# Mutating a nanobody against ribosomal protein L29

The starting design is a 115-residue nanobody (VHH) modelled against the helical face of 50S ribosomal protein L29 from Acidobacteriota. All structures and binding effects here are computed and would need confirming by experiment. Residues are numbered sequentially along each chain, not by an antibody scheme.

Target: MAFMGGSAYAMANSLTDGYILPSPVNLKRLTTEELRELQFEVEKLLRDLRGIIPDQADSLALQKRNQRLMRLQQALSVIASFASLRARGRA

Starting binder: QVQLQESGGGLVQAGGSLRLSCAASGSVSSYPKVTWYRQAPGKQREWVATMFTVGGTMYASSVEGRFTLSRDNAKNTVYLQMNSLKPEDTAVYYCNLKEGDVQYWGQGTQVTVSS

In silico complex, binder last:
Amino acid sequence: MAFMGGSAYAMANSLTDGYILPSPVNLKRLTTEELRELQFEVEKLLRDLRGIIPDQADSLALQKRNQRLMRLQQALSVIASFASLRARGRA
Amino acid sequence: QVQLQESGGGLVQAGGSLRLSCAASGSVSSYPKVTWYRQAPGKQREWVATMFTVGGTMYASSVEGRFTLSRDNAKNTVYLQMNSLKPEDTAVYYCNLKEGDVQYWGQGTQVTVSS
């Protein structure tokens, strides 16, 4: 129950919008189960965003989508790295 | 198994408002992804807005600031509030509900904005 925003989904949304950054400090608060829950929600949002296809001429919508995709991909990378370190007893 | 019923379309003057509804019945999860599309005669279908599970939304630039998604979970209904309507918004509006890999479509509702 250490999720920023009160739930895994709310934390994933904040990561998507750039309101928070993934960091060892924020992830350290999560239990192993909570970390997997966050990873699931980030992966779900990533899939949802990839399924949105703005009009080709809608450069602003494309930019917003791509920024969110980039943030989620970075968050997933950090979460996976942190989970790996924890599993080996190093985090 | 899931049936979608769209409603709320009609004829409205430019500057006016309409609220579209996409009501889901059957075996639907509490928070499915719901997307609105529109298609004007002779044009390709255009993405309008998406409501993700719980709380997340995204809008096409042509409608951002004028259209607002909301959800009534007790009624399994997603609304598209359309304000400051323009003749360019004239189209058949379709809602799409996605659960996992399965998609459901409504029959569409006509929106006509006169100048």

The binder sits on the target mainly through CDR2 and the nearby framework. Its W47, T50, F52 and M58 gather around I52 in a target loop, while its K33 and F52 lie against target D48. Binder V54 reaches target Y9, binder S61 hydrogen-bonds to target D58, and binder E64 forms a salt bridge with target K64. Binder E46 lies near the like charge of target D55.

Each mutant is made from, and compared with, the best design so far, called the reference. All mutations are in the binder.

## 1. G56F

G56, in CDR2, only grazes target N13. For the G56F mutant, the predicted strength of binding shrinks. The mutant has no reliable pose, so its contacts cannot be read. A rigid aromatic ring may be hard to accommodate here. The starting design remains the reference.

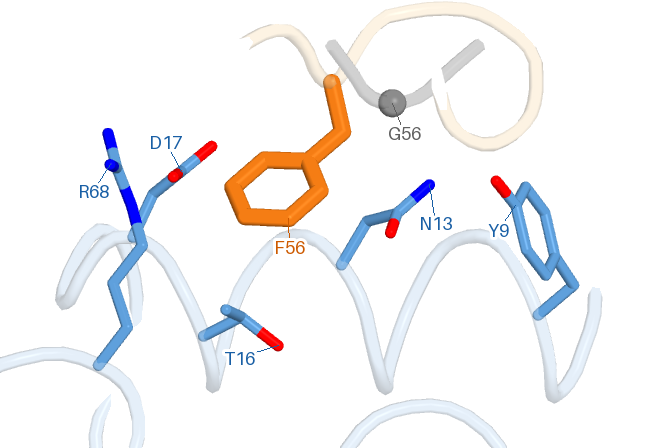
G56F near target Y9, N13, T16, D17 and R68, with the old side chain in gray, the new one in orange and target residues in blue. The close-ups each come from a single predicted structure, whose polar contacts are dashed; the discussion ignores those that don't recur across predictions.

## 2. T57R and M58E

In CDR2, T57 brushes target R68, and M58 lies against target I52, A61, K64 and R65. Predicted binding after the two mutations is reduced, and the placement of the binder becomes uncertain. Arginine may repel target R68, or glutamate may be a poor replacement for a greasy side chain beside target I52. The effects cannot be separated, and neither mutation is kept.

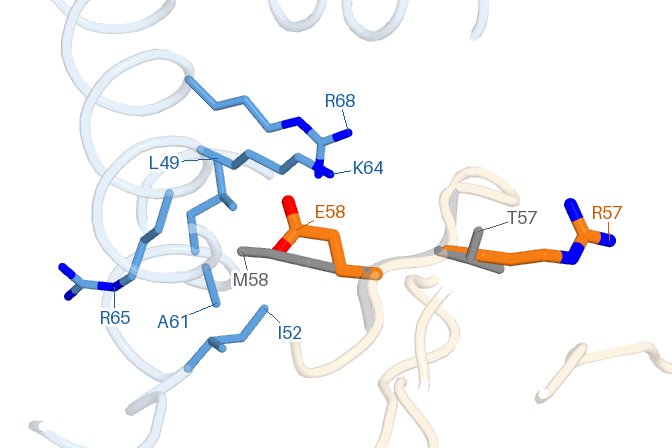
T57R and M58E laid onto the reference pose, with target L49, I52, A61, K64, R65 and R68.

## 3. T57I

This mutant changes only T57, with its light touch on target R68. T57I is predicted to weaken affinity, and no dependable pose emerges. Isoleucine keeps threonine's branching but is larger and lacks the hydroxyl, so the position may prefer a small polar residue. T57 stays.

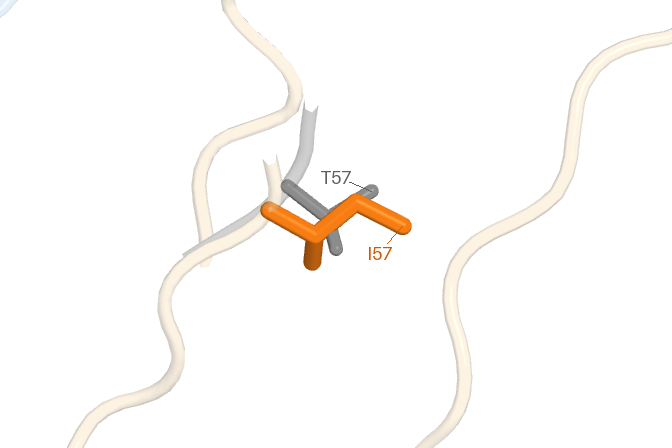
T57I, with no target residue close enough to be drawn.

## 4. M58W and Y59D

M58 spans target I52, A61, K64 and R65, while its CDR2 neighbour Y59 just reaches target A61. If the binder takes on both mutations, its engagement with the target is expected to be impaired. The complex is too uncertain to show why. Tryptophan may not fit where flexible methionine does, or losing the tyrosine ring may unsettle the binder. Both are dropped.

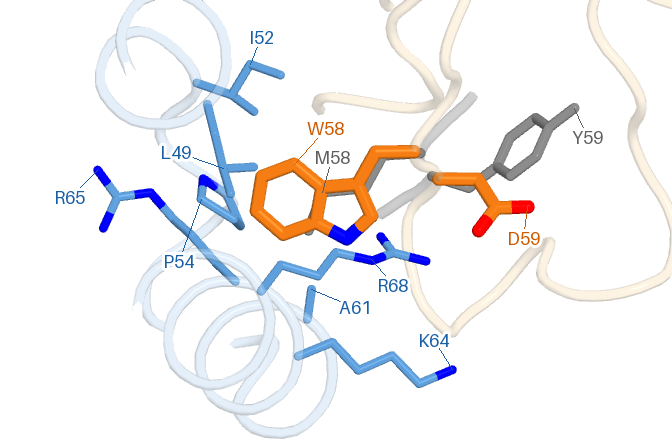
M58W and Y59D with target L49, I52, P54, A61, K64, R65 and R68.

## 5. V54G

V54, in CDR2, rests against target Y9 and makes a backbone hydrogen bond to it. The V54G mutant, modelled in complex with the target, appears to be a stronger binder. Glycine retains only a faint contact with target Y9, so the contacts do not explain the gain. Valine may be an imperfect match for this site, and removing it may let the loop settle. V54G becomes the reference.

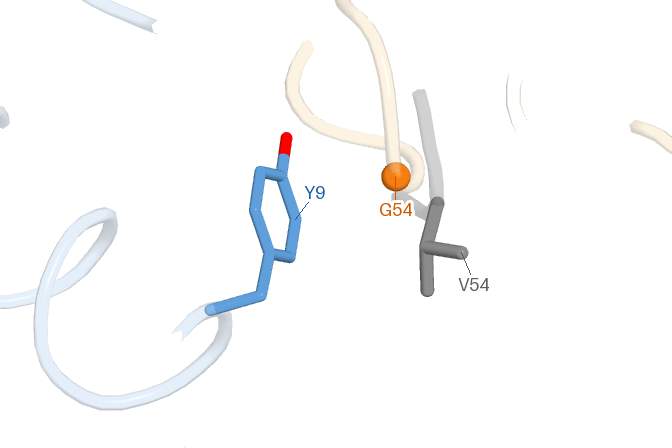
V54G beside target Y9.

## 6. G54I

G54 now skims target Y9. When introduced into this binder, G54I impairs predicted binding and leaves no trustworthy pose. Isoleucine resembles the original valine in being branched and wholly nonpolar, and it may bring back a similar mismatch. G54 is retained.

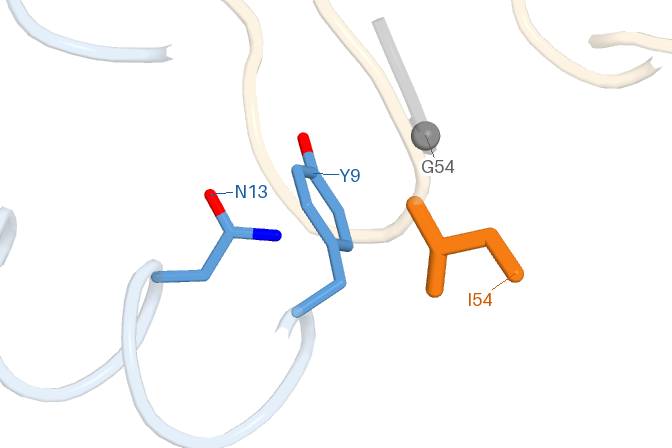
G54I laid onto the reference pose, with target Y9 and N13.

## 7. G54D

The same glycine, at the edge of target Y9, becomes aspartate. For the G54D mutant, the predicted strength of binding shrinks sharply, and the binder cannot be placed with confidence. A carboxylate is costly to shield from water and may find no compensating partner near target Y9 and L45. The reference is unchanged.

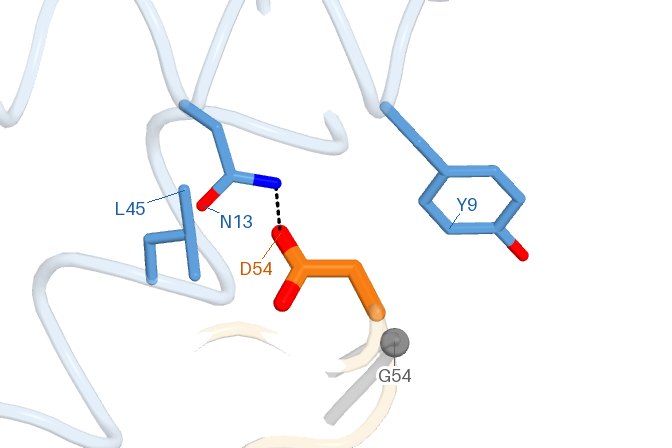
G54D with target Y9, N13 and L45.

## 8. T53V

T53, in CDR2, lies against target K44 and hydrogen-bonds to target D48 through both backbone and side chain. Computed binding after T53V is reduced, with no well-defined pose. Valine has nearly the same shape but no hydroxyl, so a polar group probably suits this charged patch better. T53 stays.

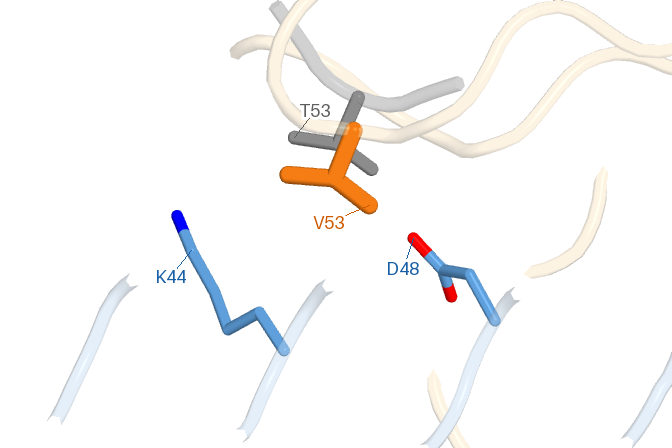
T53V with target K44 and D48.

## 9. G54H

Histidine replaces G54, whose only contact is a slight one with target Y9. G54H is predicted to weaken affinity. The pose is again uncertain, and the ring may simply be too large for the space. The mutation is discarded.

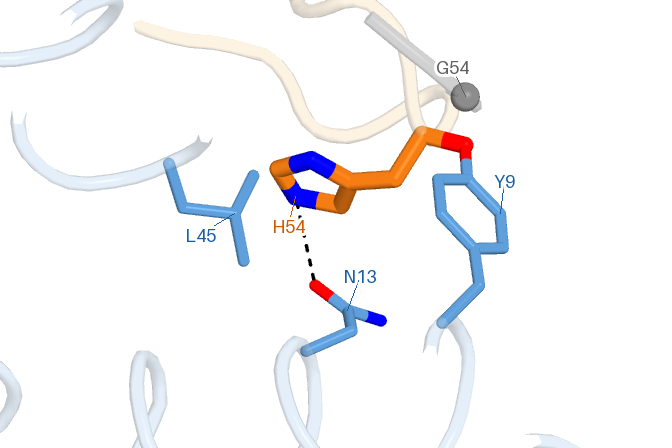
G54H with target Y9, N13 and L45.

## 10. Y31H and E99Q

Neither Y31 in CDR1 nor E99 in CDR3 makes lasting contact with the target. If the binder takes on both mutations, its engagement is expected to be roughly preserved. H31 brushes target Y9, Q99 stays clear, and binder T53 loses its contact with target K44. Both mutated positions are peripheral in this pose, which may explain the tolerance. The pair is not carried forward.

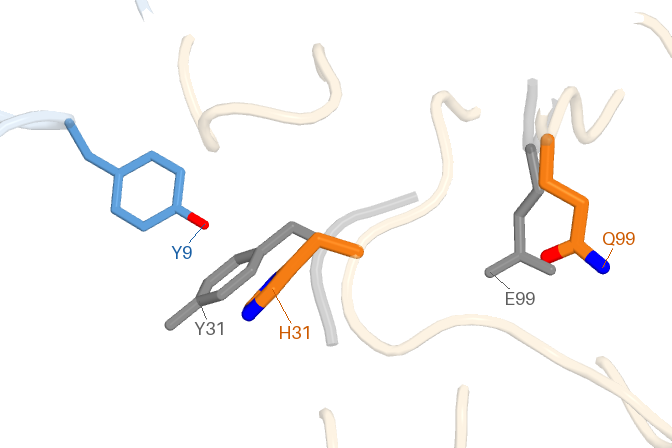
Y31H and E99Q, with target Y9.

## 11. G54T

G54, still in only glancing contact with target Y9, becomes threonine. The modelled G54T mutant appears to be a much stronger binder. T54 sits against target Y9 and hydrogen-bonds to target N13 through both backbone and side chain. Binder Y31 also settles against target Y9. Binder T53 gives up its hydrogen bonds to target D48, so those are dispensable in this arrangement.

Threonine is about the size of the original valine, but replaces one methyl with a hydroxyl. The site therefore seems to reward a compact side chain that offers nonpolar surface to target Y9 and a hydrogen bond to target N13. G54T becomes the reference.

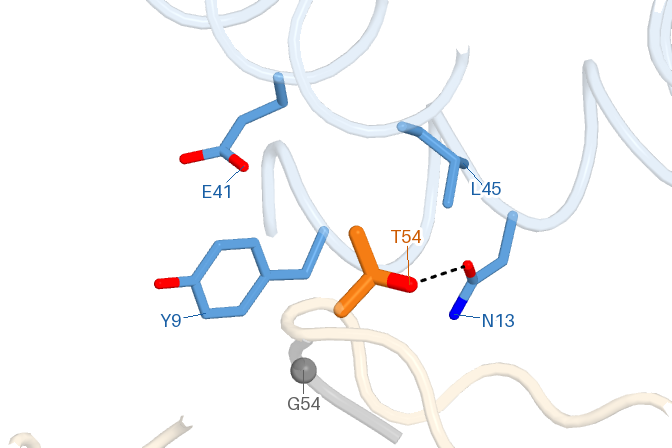
G54T with target Y9, N13, E41 and L45.

## 12. Y59F

Y59 has only marginal contact with target A61. When introduced into this binder, Y59F has essentially no effect on predicted binding. F59 makes the same light contact, suggesting that the hydroxyl contributes little. Y59 is kept.

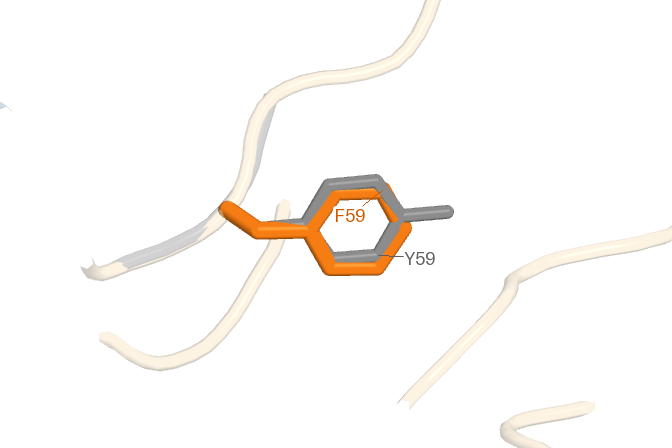
Y59F, with no target residue close enough to be drawn.

## 13. T54N

T54 lies against target Y9 and hydrogen-bonds to target N13. For the T54N mutant, the predicted strength of binding shrinks greatly, and no credible pose remains. Asparagine can form hydrogen bonds, but it holds its polar atoms farther out and lacks threonine's methyl. Polarity alone is apparently not enough. T54 stays.

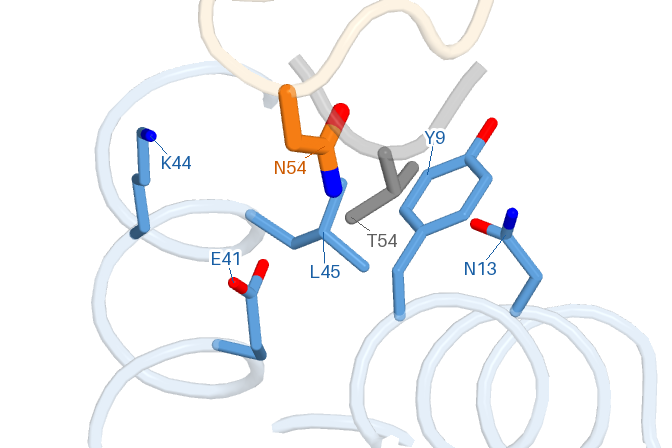
T54N with target Y9, N13, E41, K44 and L45.

## 14. Y31H and G56L

Y31 now leans on target Y9, and G56 grazes target N13. Predicted binding after the two mutations is greatly improved. H31 keeps the contact with target Y9, while L56 nestles among target N13, T16, L45 and R68. Binder K33 gains contact with target I52, and binder M58 gains target L49 while losing target R65.

Leucine plausibly fills a hollow that glycine leaves empty, and it may adapt to that space better than the flat ring tried in mutant 1. The new contacts point to L56, but neither mutation is tested alone, so the gain belongs to the pair. Both enter the reference.

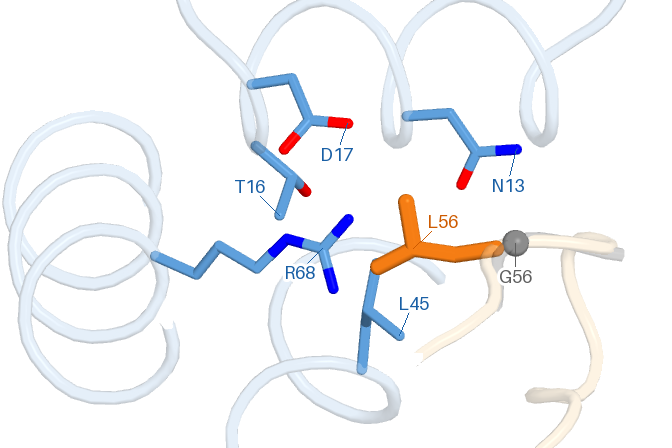
G56L with target N13, T16, D17, L45 and R68.

## 15. L56D

L56 contacts target N13, T16, L45 and R68. L56D is predicted to weaken affinity severely. D56 touches only target N13, binder M58 leaves target L49 and I52, and binder K33 also leaves target I52. In exchange, binder T54 meets target L45, binder M58 returns to target R65, and binder K98 forms a salt bridge with target D48, but these do not compensate.

Despite the nearby target R68, the hollow seems to favor nonpolar bulk over a short acid, which target D17 may also repel. L56 is retained.

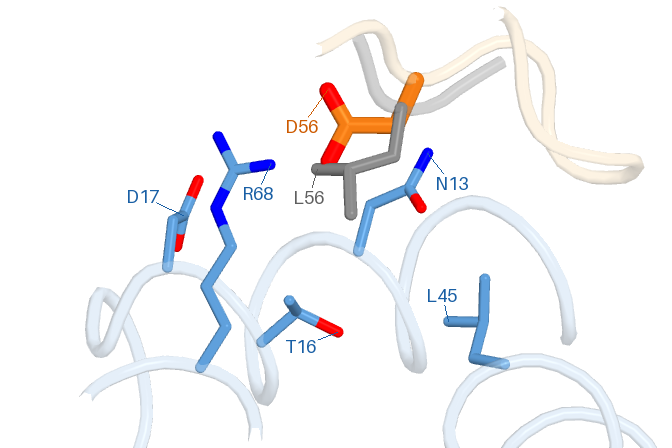
L56D with target N13, T16, D17, L45 and R68.

## 16. G55N

G55, between T54 and L56 in CDR2, lightly touches target N13. If the binder takes on G55N, its engagement is expected to be impaired. N55 finds no stable partner, binder K33 loses target I52, and binder M58 regains target R65. Glycine may allow a backbone turn that positions both its neighbours, although the contacts do not establish this. G55 stays.

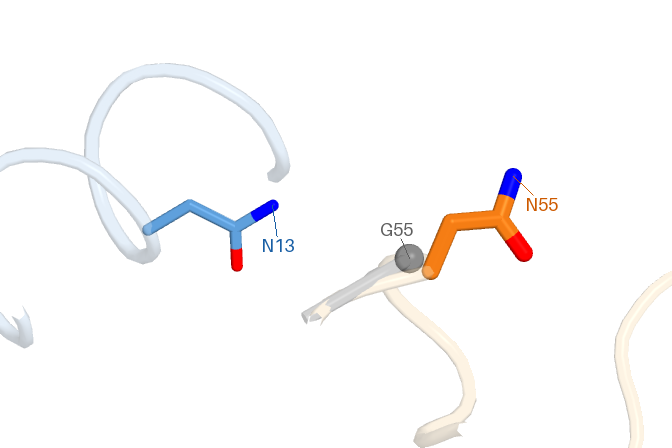
G55N beside target N13.

## 17. T35I and T57Y

T35, in CDR1, just reaches target I52, and T57 now makes a backbone hydrogen bond to target R68. The double mutant, modelled with the target, appears to be a much weaker binder. I35 sits more fully against target I52, and Y57 keeps the backbone bond. Binder K33 loses target I52, while binder M58 regains target R65.

These modest shifts do not account for so large a loss. Crowding around target I52 or extra bulk at binder position 57 could be responsible. Neither mutation is kept.

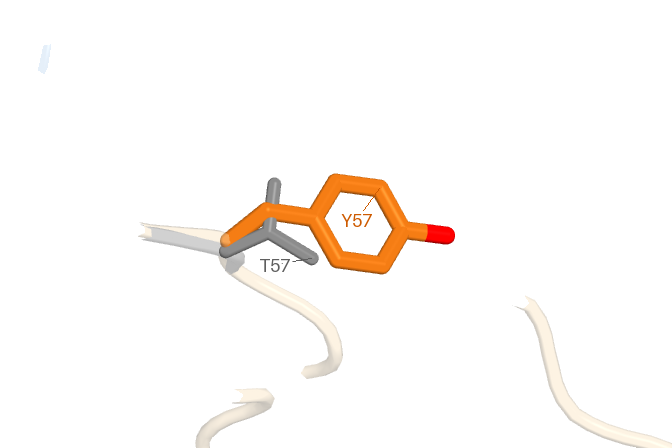
T57Y, with no target residue close enough to be drawn.

## The final design

The best design is mutant 14, which differs from the start by Y31H, V54T and G56L. It is predicted to bind far more strongly than the starting design, and its interface is modelled with confidence.

Final binder: QVQLQESGGGLVQAGGSLRLSCAASGSVSSHPKVTWYRQAPGKQREWVATMFTTGLTMYASSVEGRFTLSRDNAKNTVYLQMNSLKPEDTAVYYCNLKEGDVQYWGQGTQVTVSS

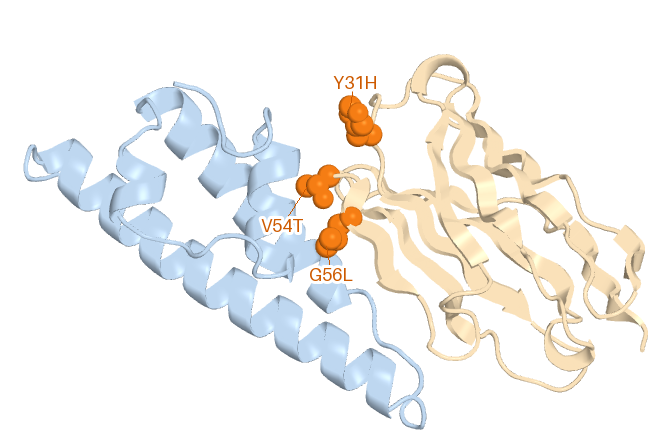
The whole final complex, with the target in pale blue, the binder in pale orange and the side chains that differ from the start as orange spheres.

## What this target favors

The predictions favor an interface carried by CDR2. Binder position 54 does best with threonine, compact and able to meet both target Y9 and N13. Position 56 does best with leucine, a nonpolar filler among target N13, T16, L45 and R68. Glycine is preferred to asparagine between them, and threonine is preferred to the replacements tried at 53 and 57.

Binder W47, T50, F52 and M58, joined by K33, enclose target I52. At the edges, binder H31 meets target Y9, binder S61 bonds to target D58, and binder E64 pairs with target K64. These contacts are features of the final model, and none of these residues is mutated alone.

The predictions disfavor aspartate at binder positions 54 and 56, phenylalanine at 56, and asparagine, histidine or a purely nonpolar branched residue at 54. Larger residues at 57 also fare poorly, as do both double mutants that replace M58. Added contacts alone are no guide, since a new salt bridge or closer packing can accompany weaker predicted binding. What appears to count is matching each side chain's size and polarity to its site.